Engineer: The target is a bacterial VRR-NUC domain-containing protein: MSGRSSRIKGAVGERKTAKELDERCPDHIKVKRGIGQARAGNEVPDVDGIDCLWPEVKTQKRANMRGAYRQAEEAAPPGRIPLAIIRDTGKTPLVVMSWKDWLDLWQEYWETRQL

The starting nanobody, numbered sequentially along its chain, is: QLQLQESGPGLVKPSETLSLTCTVSGGSVLTKGYLWGWIRQPPGKGLEWIGLISHFGFTNYNPSLENRVTISVDTSKNQFSLKLSSVTAADTAVYYCARRDRRTGRLLHRGQGTLVTVSS

This is the structural model for those sequences.
Amino acid sequence: MSGRSSRIKGAVGERKTAKELDERCPDHIKVKRGIGQARAGNEVPDVDGIDCLWPEVKTQKRANMRGAYRQAEEAAPPGRIPLAIIRDTGKTPLVVMSWKDWLDLWQEYWETRQL
Amino acid sequence: QLQLQESGPGLVKPSETLSLTCTVSGGSVLTKGYLWGWIRQPPGKGLEWIGLISHFGFTNYNPSLENRVTISVDTSKNQFSLKLSSVTAADTAVYYCARRDRRTGRLLHRGQGTLVTVSS
Repeated sequence: MSGRSSRIKGAVGERKTAKELDERCPDHIKVKRGIGQARAGNEVPDVDGIDCLWPEVKTQKRANMRGAYRQAEEAAPPGRIPLAIIRDTGKTPLVVMSWKDWLDLWQEYWETRQL
Repeated sequence: QLQLQESGPGLVKPSETLSLTCTVSGGSVLTKGYLWGWIRQPPGKGLEWIGLISHFGFTNYNPSLENRVTISVDTSKNQFSLKLSSVTAADTAVYYCARRDRRTGRLLHRGQGTLVTVSS
């Protein structure tokens, strides 16, 4: 399997994930692939546009879910939630985040709704 | 010390969009436990809350304004913003950005305020 084929599948997975997120955001939030990742001085996640999140996309056939999360965690700057988006061929895509971060989101959702 | 500073045009024409930015210093818009938002005071009237946004981007808008209000966060600039569309003279007010306690809703910090006049 050539490295070019893996990079193409990675880019397709990232673009699809970005599109799915963008369609579910308000119009003023634009979500795209994080193309600037390879450039000095500007680190971006695989899917960019949601400031509180750090989404990293894994499109490998047998993704190691904990390994994918750990990589996202190590890459994410403080204050952004690491997400590993697992897109195994032929399977339901999954999101992996820490239990603590999920509970923080859940609590904030309800507190904000209550004022 | 946390400081909040409003910026934006002081004059807006009717039917256009009022747009303000709040610059945060001495703290971060990403700090957990707070809500960031806007309040206003029309001349001779009391304070009216406009809306709030959480660290994760959850919003709560005043129902009387919700169809015209957008609040957003720009973490790269440590700012949050207000857009109020389709303004009329009734939207003339002093606008304040604010930080509130997420659990209690209590106003913790308020900016100096900026007058926005809606006039032809």

Analyst: All the structures and binding effects discussed here are computed predictions, not measurements.

Engineer: Is the binder substitution T104→V favourable or unfavourable for binding?

Analyst: Unfavourable, by prediction. In CDR3, T104 only grazes target L115. With valine, the binder cannot be placed reliably on the target, so there are no new contacts to explain the loss. The starting design remains the running best.

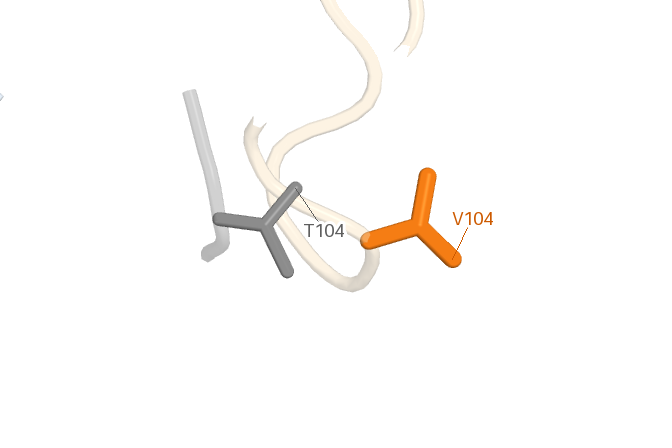
T104→V is laid onto the earlier design's pose, with the old side chain gray and the new one orange; target residues, otherwise blue, are too distant to be drawn. These views use one predicted model apiece and draw its polar contacts as dashes; the text goes by what most predictions agree on, which may be fewer bonds.

Engineer: Is R103→P an upgrade over the running best?

Analyst: No, it's predicted to be a sideways move. The CDR3 arginine brushes target E111, and proline rests against it more fully, but that brings no evident benefit. R103 stays.

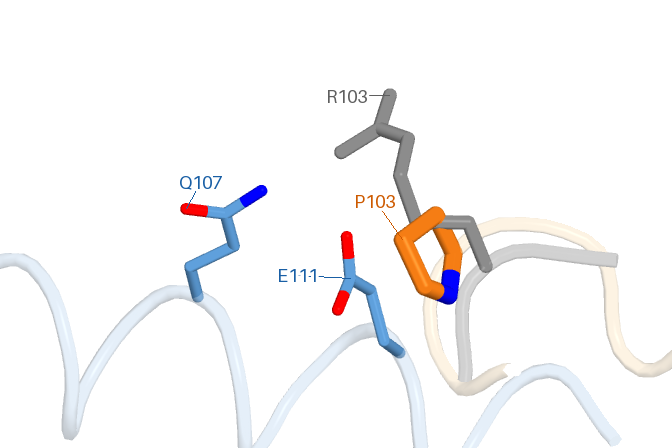
R103→P is shown with target Q107 and E111.

Engineer: How does N60→W affect affinity for the target?

Analyst: Predicted affinity decreases. N60, in CDR2, hydrogen-bonds to the backbone of target T112 and lies against T112 and L115. The tryptophan variant has no dependable modelled complex. Its bulky ring probably cannot reproduce the small amide's fit, and N60 is kept.

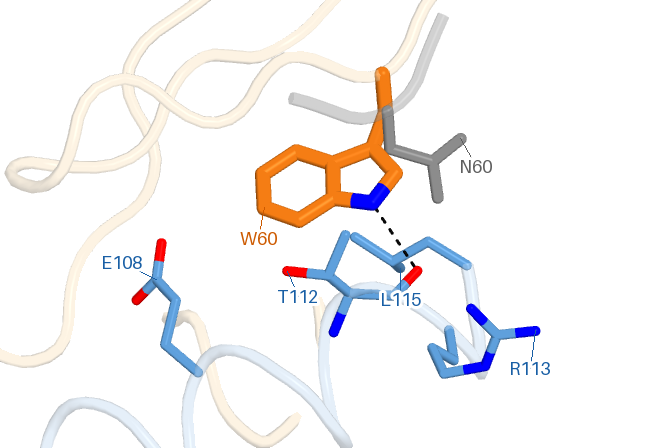
N60→W is shown with target E108, T112, R113 and L115.

Engineer: After T104→S, how well does this binder bind?

Analyst: About as well as before, the predictions suggest. Serine keeps threonine's faint contact with target L115. Both have a hydroxyl that valine lacks, so polarity may matter here. The running best is unchanged.

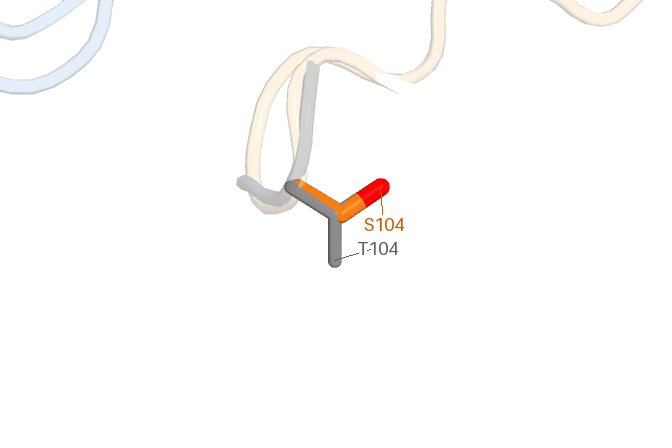
T104→S is shown with no target residue near enough to draw.

Engineer: Compare the H55→Y variant with the running best: which binds more tightly?

Analyst: The variant, by a large predicted margin. In CDR2, histidine makes a backbone hydrogen bond with target E108. Tyrosine instead settles against target C52 and I81 and hydrogen-bonds to the backbone of G79. The larger ring plausibly covers this hydrophobic patch better.

Elsewhere, binder L30 reaches target C52 and binder K32 gains a salt bridge to target D101, while binder L35 and F56 leave target T112 and C52, respectively. Y55 is carried forward.

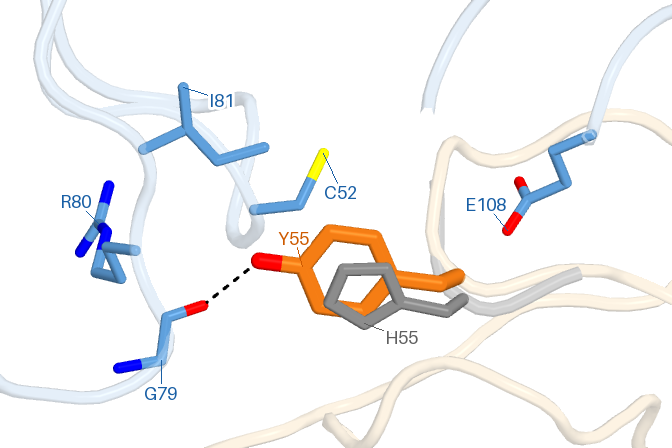
H55→Y is shown with target C52, G79, R80, I81 and E108.

Engineer: Before I put F56→Q on the order sheet, does it hurt binding?

Analyst: Yes, predicted binding suffers badly. F56, also in CDR2, nestles among target I81, D104, L105 and E108, with a backbone hydrogen bond to E108. Glutamine yields no trustworthy bound structure. A polar amide is probably a poor replacement for a ring against isoleucine and leucine, so F56 stays.

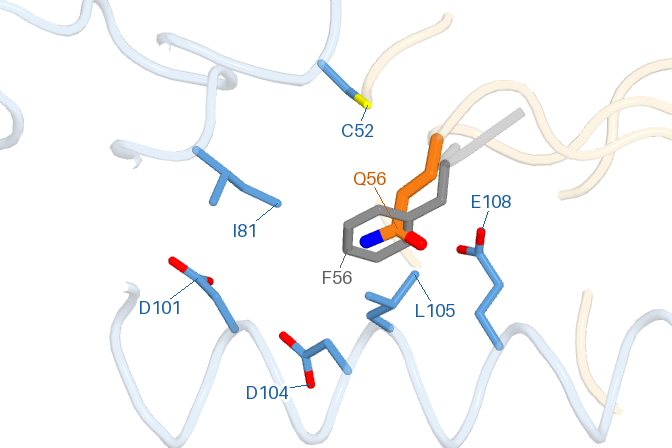
F56→Q is laid onto the earlier design's pose beside target C52, I81, D101, D104, L105 and E108.

Engineer: Is T59→Y favourable or unfavourable?

Analyst: Neither; it looks neutral in the predictions. This CDR2 threonine skims target T112, and tyrosine adds only a light touch on R113. Binder K32 gains contact with target I81, while binder T75 loses a backbone hydrogen bond to target D51. T59 is retained.

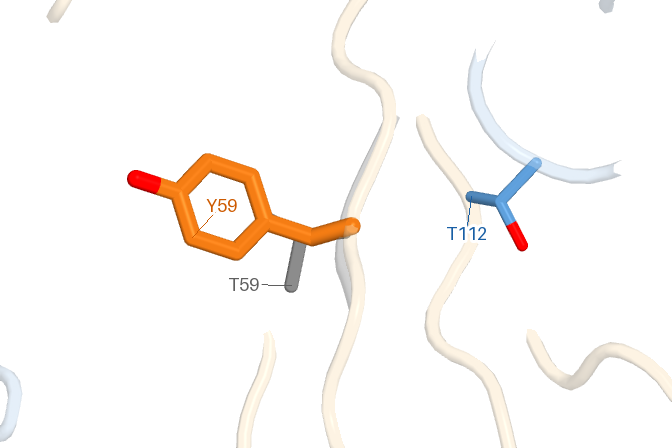
T59→Y is shown with target T112.

Engineer: Would F56→V be an upgrade?

Analyst: No, it's a predicted downgrade. Valine contacts target C52, L105 and E108, but gives up I81, D104 and the backbone hydrogen bond. Its neighbours shift too: binder Y55 loses target G79 and I81, and binder F58 loses target L105. New contacts elsewhere with target E108, T112 and L115 apparently don't compensate, and F56 remains.

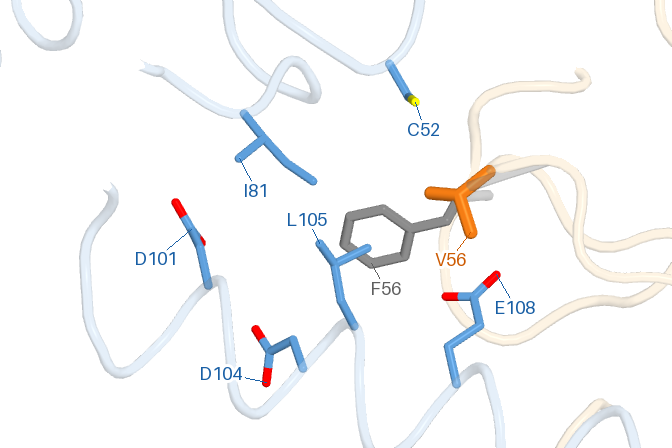
F56→V is shown with target C52, I81, D101, D104, L105 and E108.

Engineer: Evaluate the effect of Y55→V on affinity.

Analyst: Computed affinity falls sharply. Tyrosine engages target C52, I81 and the G79 backbone, whereas the valine variant's placement is uncertain. A short, branched side chain probably cannot span that patch. The running best keeps Y55.

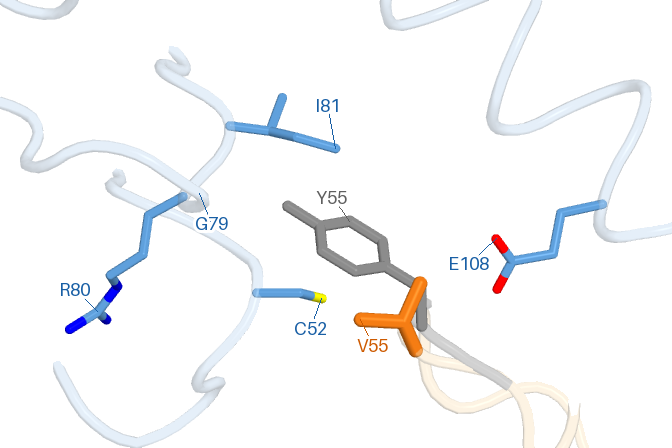
Y55→V is shown with target C52, G79, R80, I81 and E108.

Engineer: How well does the binder do after R103→S?

Analyst: It's predicted to bind better than before. Serine, like arginine, only brushes target E111, and binder T75 loses its backbone hydrogen bond to target D51, so the contacts don't explain the gain. Nor does removing the charge alone, since proline is neutral in effect. S103 joins the running best.

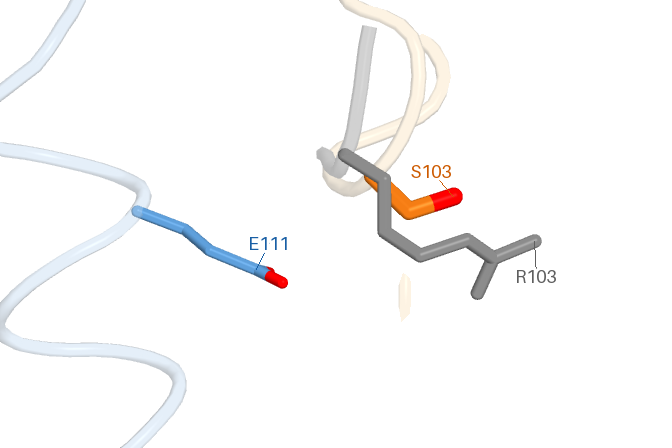
R103→S is shown with target E111.

Engineer: Which binds more tightly, the Y55→N variant or the running best?

Analyst: The running best, by a wide computed margin. Asparagine makes a backbone hydrogen bond with target E108, as histidine does, but abandons C52, I81 and G79. Binder L30 also loses target C52, and binder F56 trades target D104 for C52 and L53. This suggests the patch needs more nonpolar surface than a small amide offers. Y55 stays.

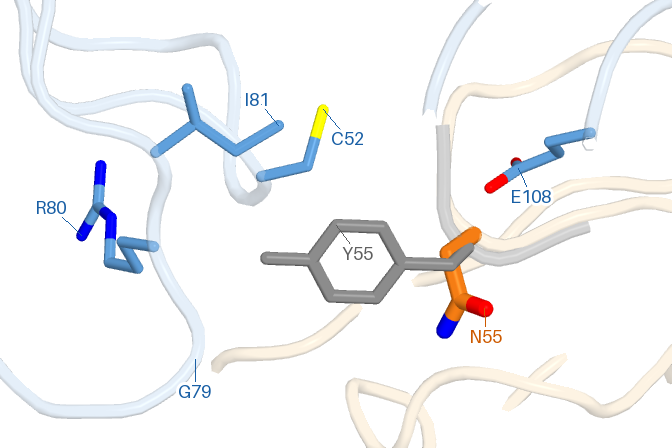
Y55→N is shown with target C52, G79, R80, I81 and E108.

Engineer: Before I order Y55→F, does it hurt binding?

Analyst: No, it's actually predicted to help. Phenylalanine keeps the ring against target C52 and I81, loses the hydrogen bond to G79, and makes a backbone hydrogen bond with E108. Binder T70 and R102 lose packing against target H28 and E111, respectively. I infer that the ring, rather than the hydroxyl, is what makes tyrosine useful. F55 is carried forward alongside S103.

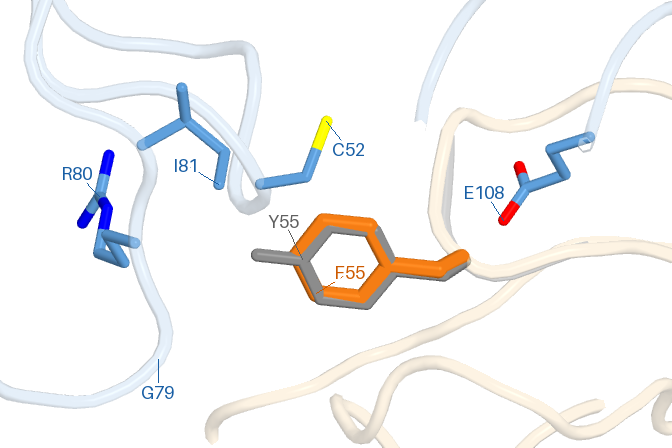
Y55→F is shown with target C52, G79, R80, I81 and E108.

Engineer: State whether F56→R is favourable or unfavourable.

Analyst: Strongly unfavourable, as modelled. Arginine keeps target I81 and the backbone hydrogen bond, reaches C52 and forms a salt bridge with E108, but loses D104 and L105. Binder L30 also leaves target D51 and C52, and binder K32 loses its salt bridge to target D101. The new charge pair seems unable to replace the aromatic fit, so F56 is kept.

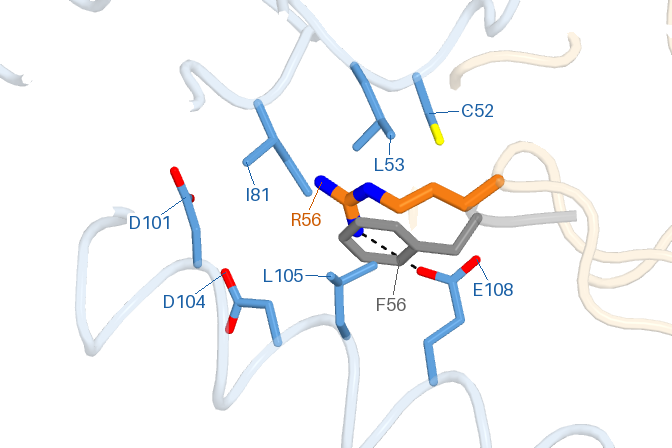
F56→R is shown with target C52, L53, I81, D101, D104, L105 and E108.

Engineer: Is T59→E an upgrade over the running best?

Analyst: No, it's expected to be a downgrade. Either residue only skims target T112, so the contacts give no explanation. One possibility is that a negative charge is unwelcome near the target helix carrying E108 and E111, which would fit with uncharged tyrosine being tolerated. T59 stays.

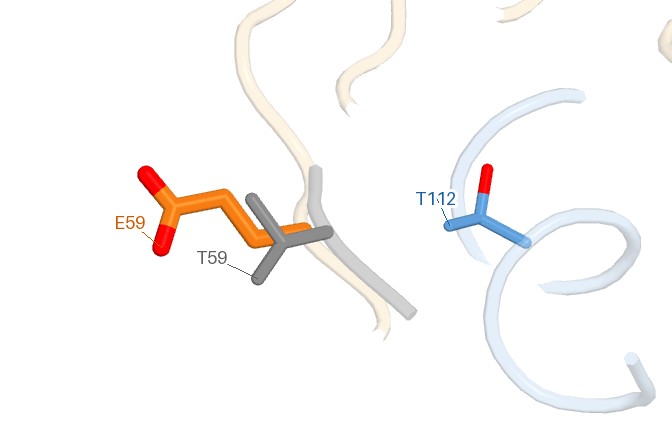
T59→E is shown with target T112.

Engineer: What does F56→L do to affinity?

Analyst: Predicted affinity drops steeply. Phenylalanine's seat among target I81, D104, L105 and E108 gives way to a complex too uncertain to interpret. Taken with valine, this step suggests that hydrophobicity alone is insufficient and the flat ring matters. F56 remains.

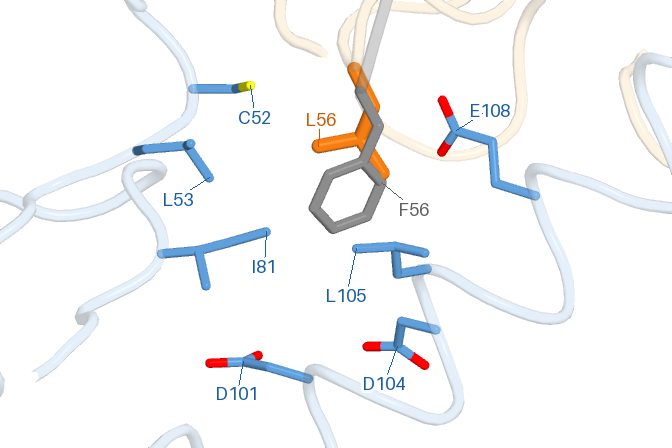
F56→L is shown with target C52, L53, I81, D101, D104, L105 and E108.

Engineer: After F58→Y, how well does this binder bind?

Analyst: Much less well, according to the predictions. Both rings at this CDR2 position lie against target L105, E108, Y109 and T112. Binder T70 regains target H28, and binder T75 regains its backbone hydrogen bond to target D51, while binder L30 loses D51. Those changes don't explain so large a drop, though burying a hydroxyl without a partner could be costly. F58 is retained.

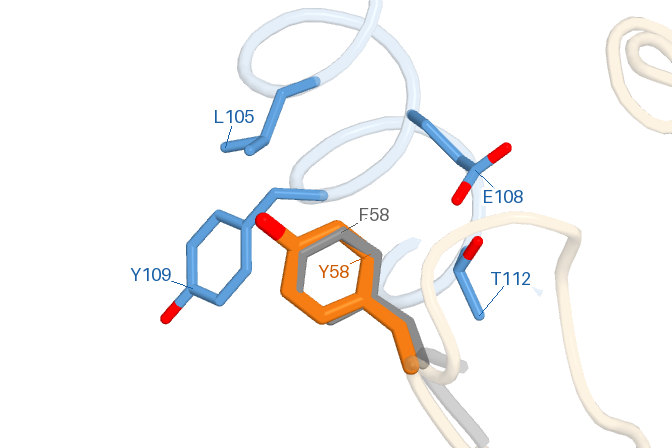
F58→Y is shown with target L105, E108, Y109 and T112.

Engineer: Between the R102→K variant and the running best, which binds more tightly?

Analyst: The running best is predicted to. R102, in CDR3, leans on target E108 and forms salt bridges with both E108 and E111. Lysine keeps only the bridge to E111, although binder N60, T70 and T75 gain contacts elsewhere. Arginine's broad guanidinium group probably spans the glutamates better than lysine's amine, and R102 stays.

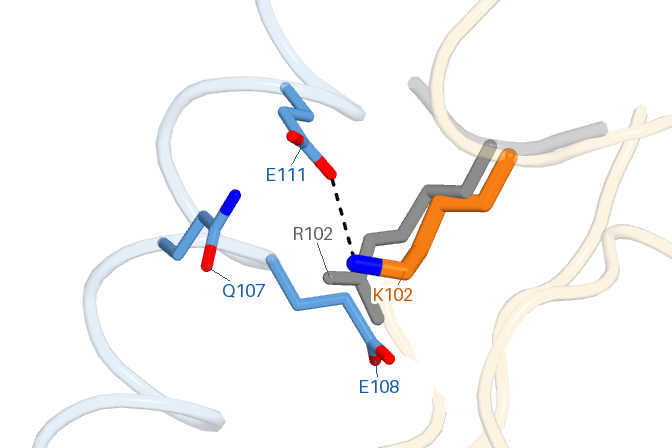
R102→K is shown with target Q107, E108 and E111.

Engineer: Before G57→L goes on the order sheet, does it hurt binding?

Analyst: No, computed binding improves. This CDR2 glycine just grazes target E108, while leucine also reaches lightly to I29, I50 and C52. Binder T70 gains target H28, and binder L30 loses target D51. Extra hydrophobic cover may be the reason, though such light contacts leave that uncertain. L57 enters the running best.

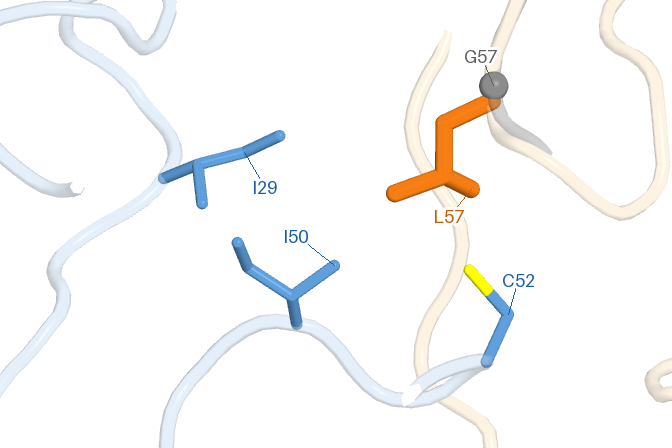
G57→L is shown with target I29, I50 and C52.

Engineer: Is L57→I favourable or unfavourable?

Analyst: Neither; the prediction is neutral. Isoleucine keeps the glancing contacts with target I29, I50 and E108 and loses the one with C52. The exact branching seems unimportant, and L57 stays.

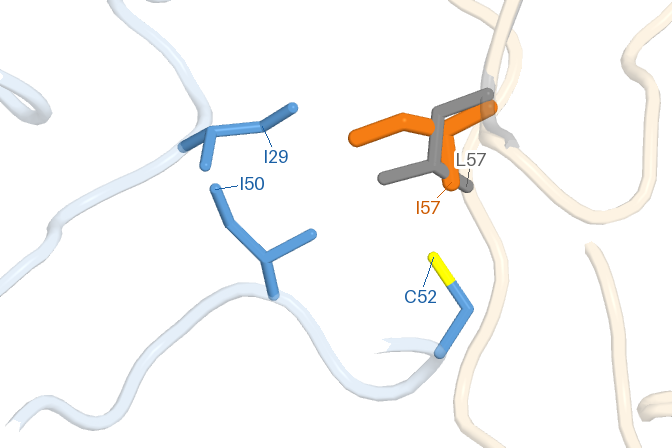
L57→I is shown with target I29, I50 and C52.

Engineer: Which design is best overall?

Analyst: The one carrying H55→F, G57→L and R103→S. It is predicted to bind far better than the start, and its interface is modelled with confidence. Its sequence is: QLQLQESGPGLVKPSETLSLTCTVSGGSVLTKGYLWGWIRQPPGKGLEWIGLISFFLFTNYNPSLENRVTISVDTSKNQFSLKLSSVTAADTAVYYCARRDRSTGRLLHRGQGTLVTVSS

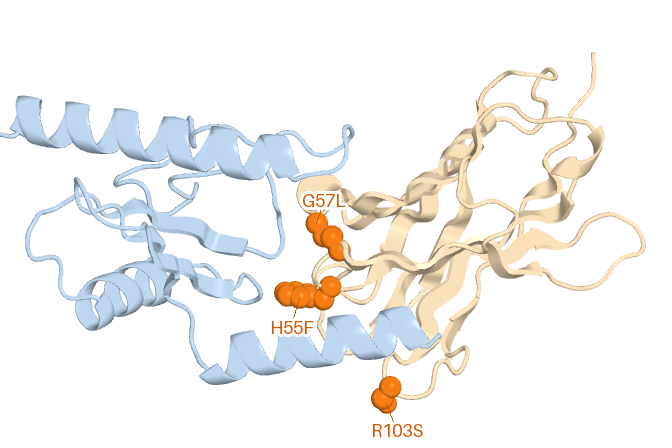
The whole final complex is shown with the target pale blue, the binder pale orange and the side chains that differ from the start as orange spheres.

Engineer: What does this target want from a binder?

Analyst: The predictions favour an interface built around phenylalanines in CDR2. Binder F55 covers target C52 and I81, binder F56 sits between target L53, I81 and the helix around L105, and binder F58 follows that helix to Y109 and T112. Leucine or isoleucine is preferred to glycine at binder position 57.

Polar contacts surround this core. Binder R102 pairs with target E108 and E111, and binder N60 bonds to the backbone of target T112. Binder K32 pairs with target D101 and D104, and binder S54 bonds to target E108, though no substitution tests those two positions. In CDR3, the predictions favour serine at 103 and threonine or serine at 104.

In the binder, they argue against small side chains at 55, non-aromatic ones at 56, tyrosine at 58, glutamate at 59, tryptophan at 60, lysine at 102 and valine at 104.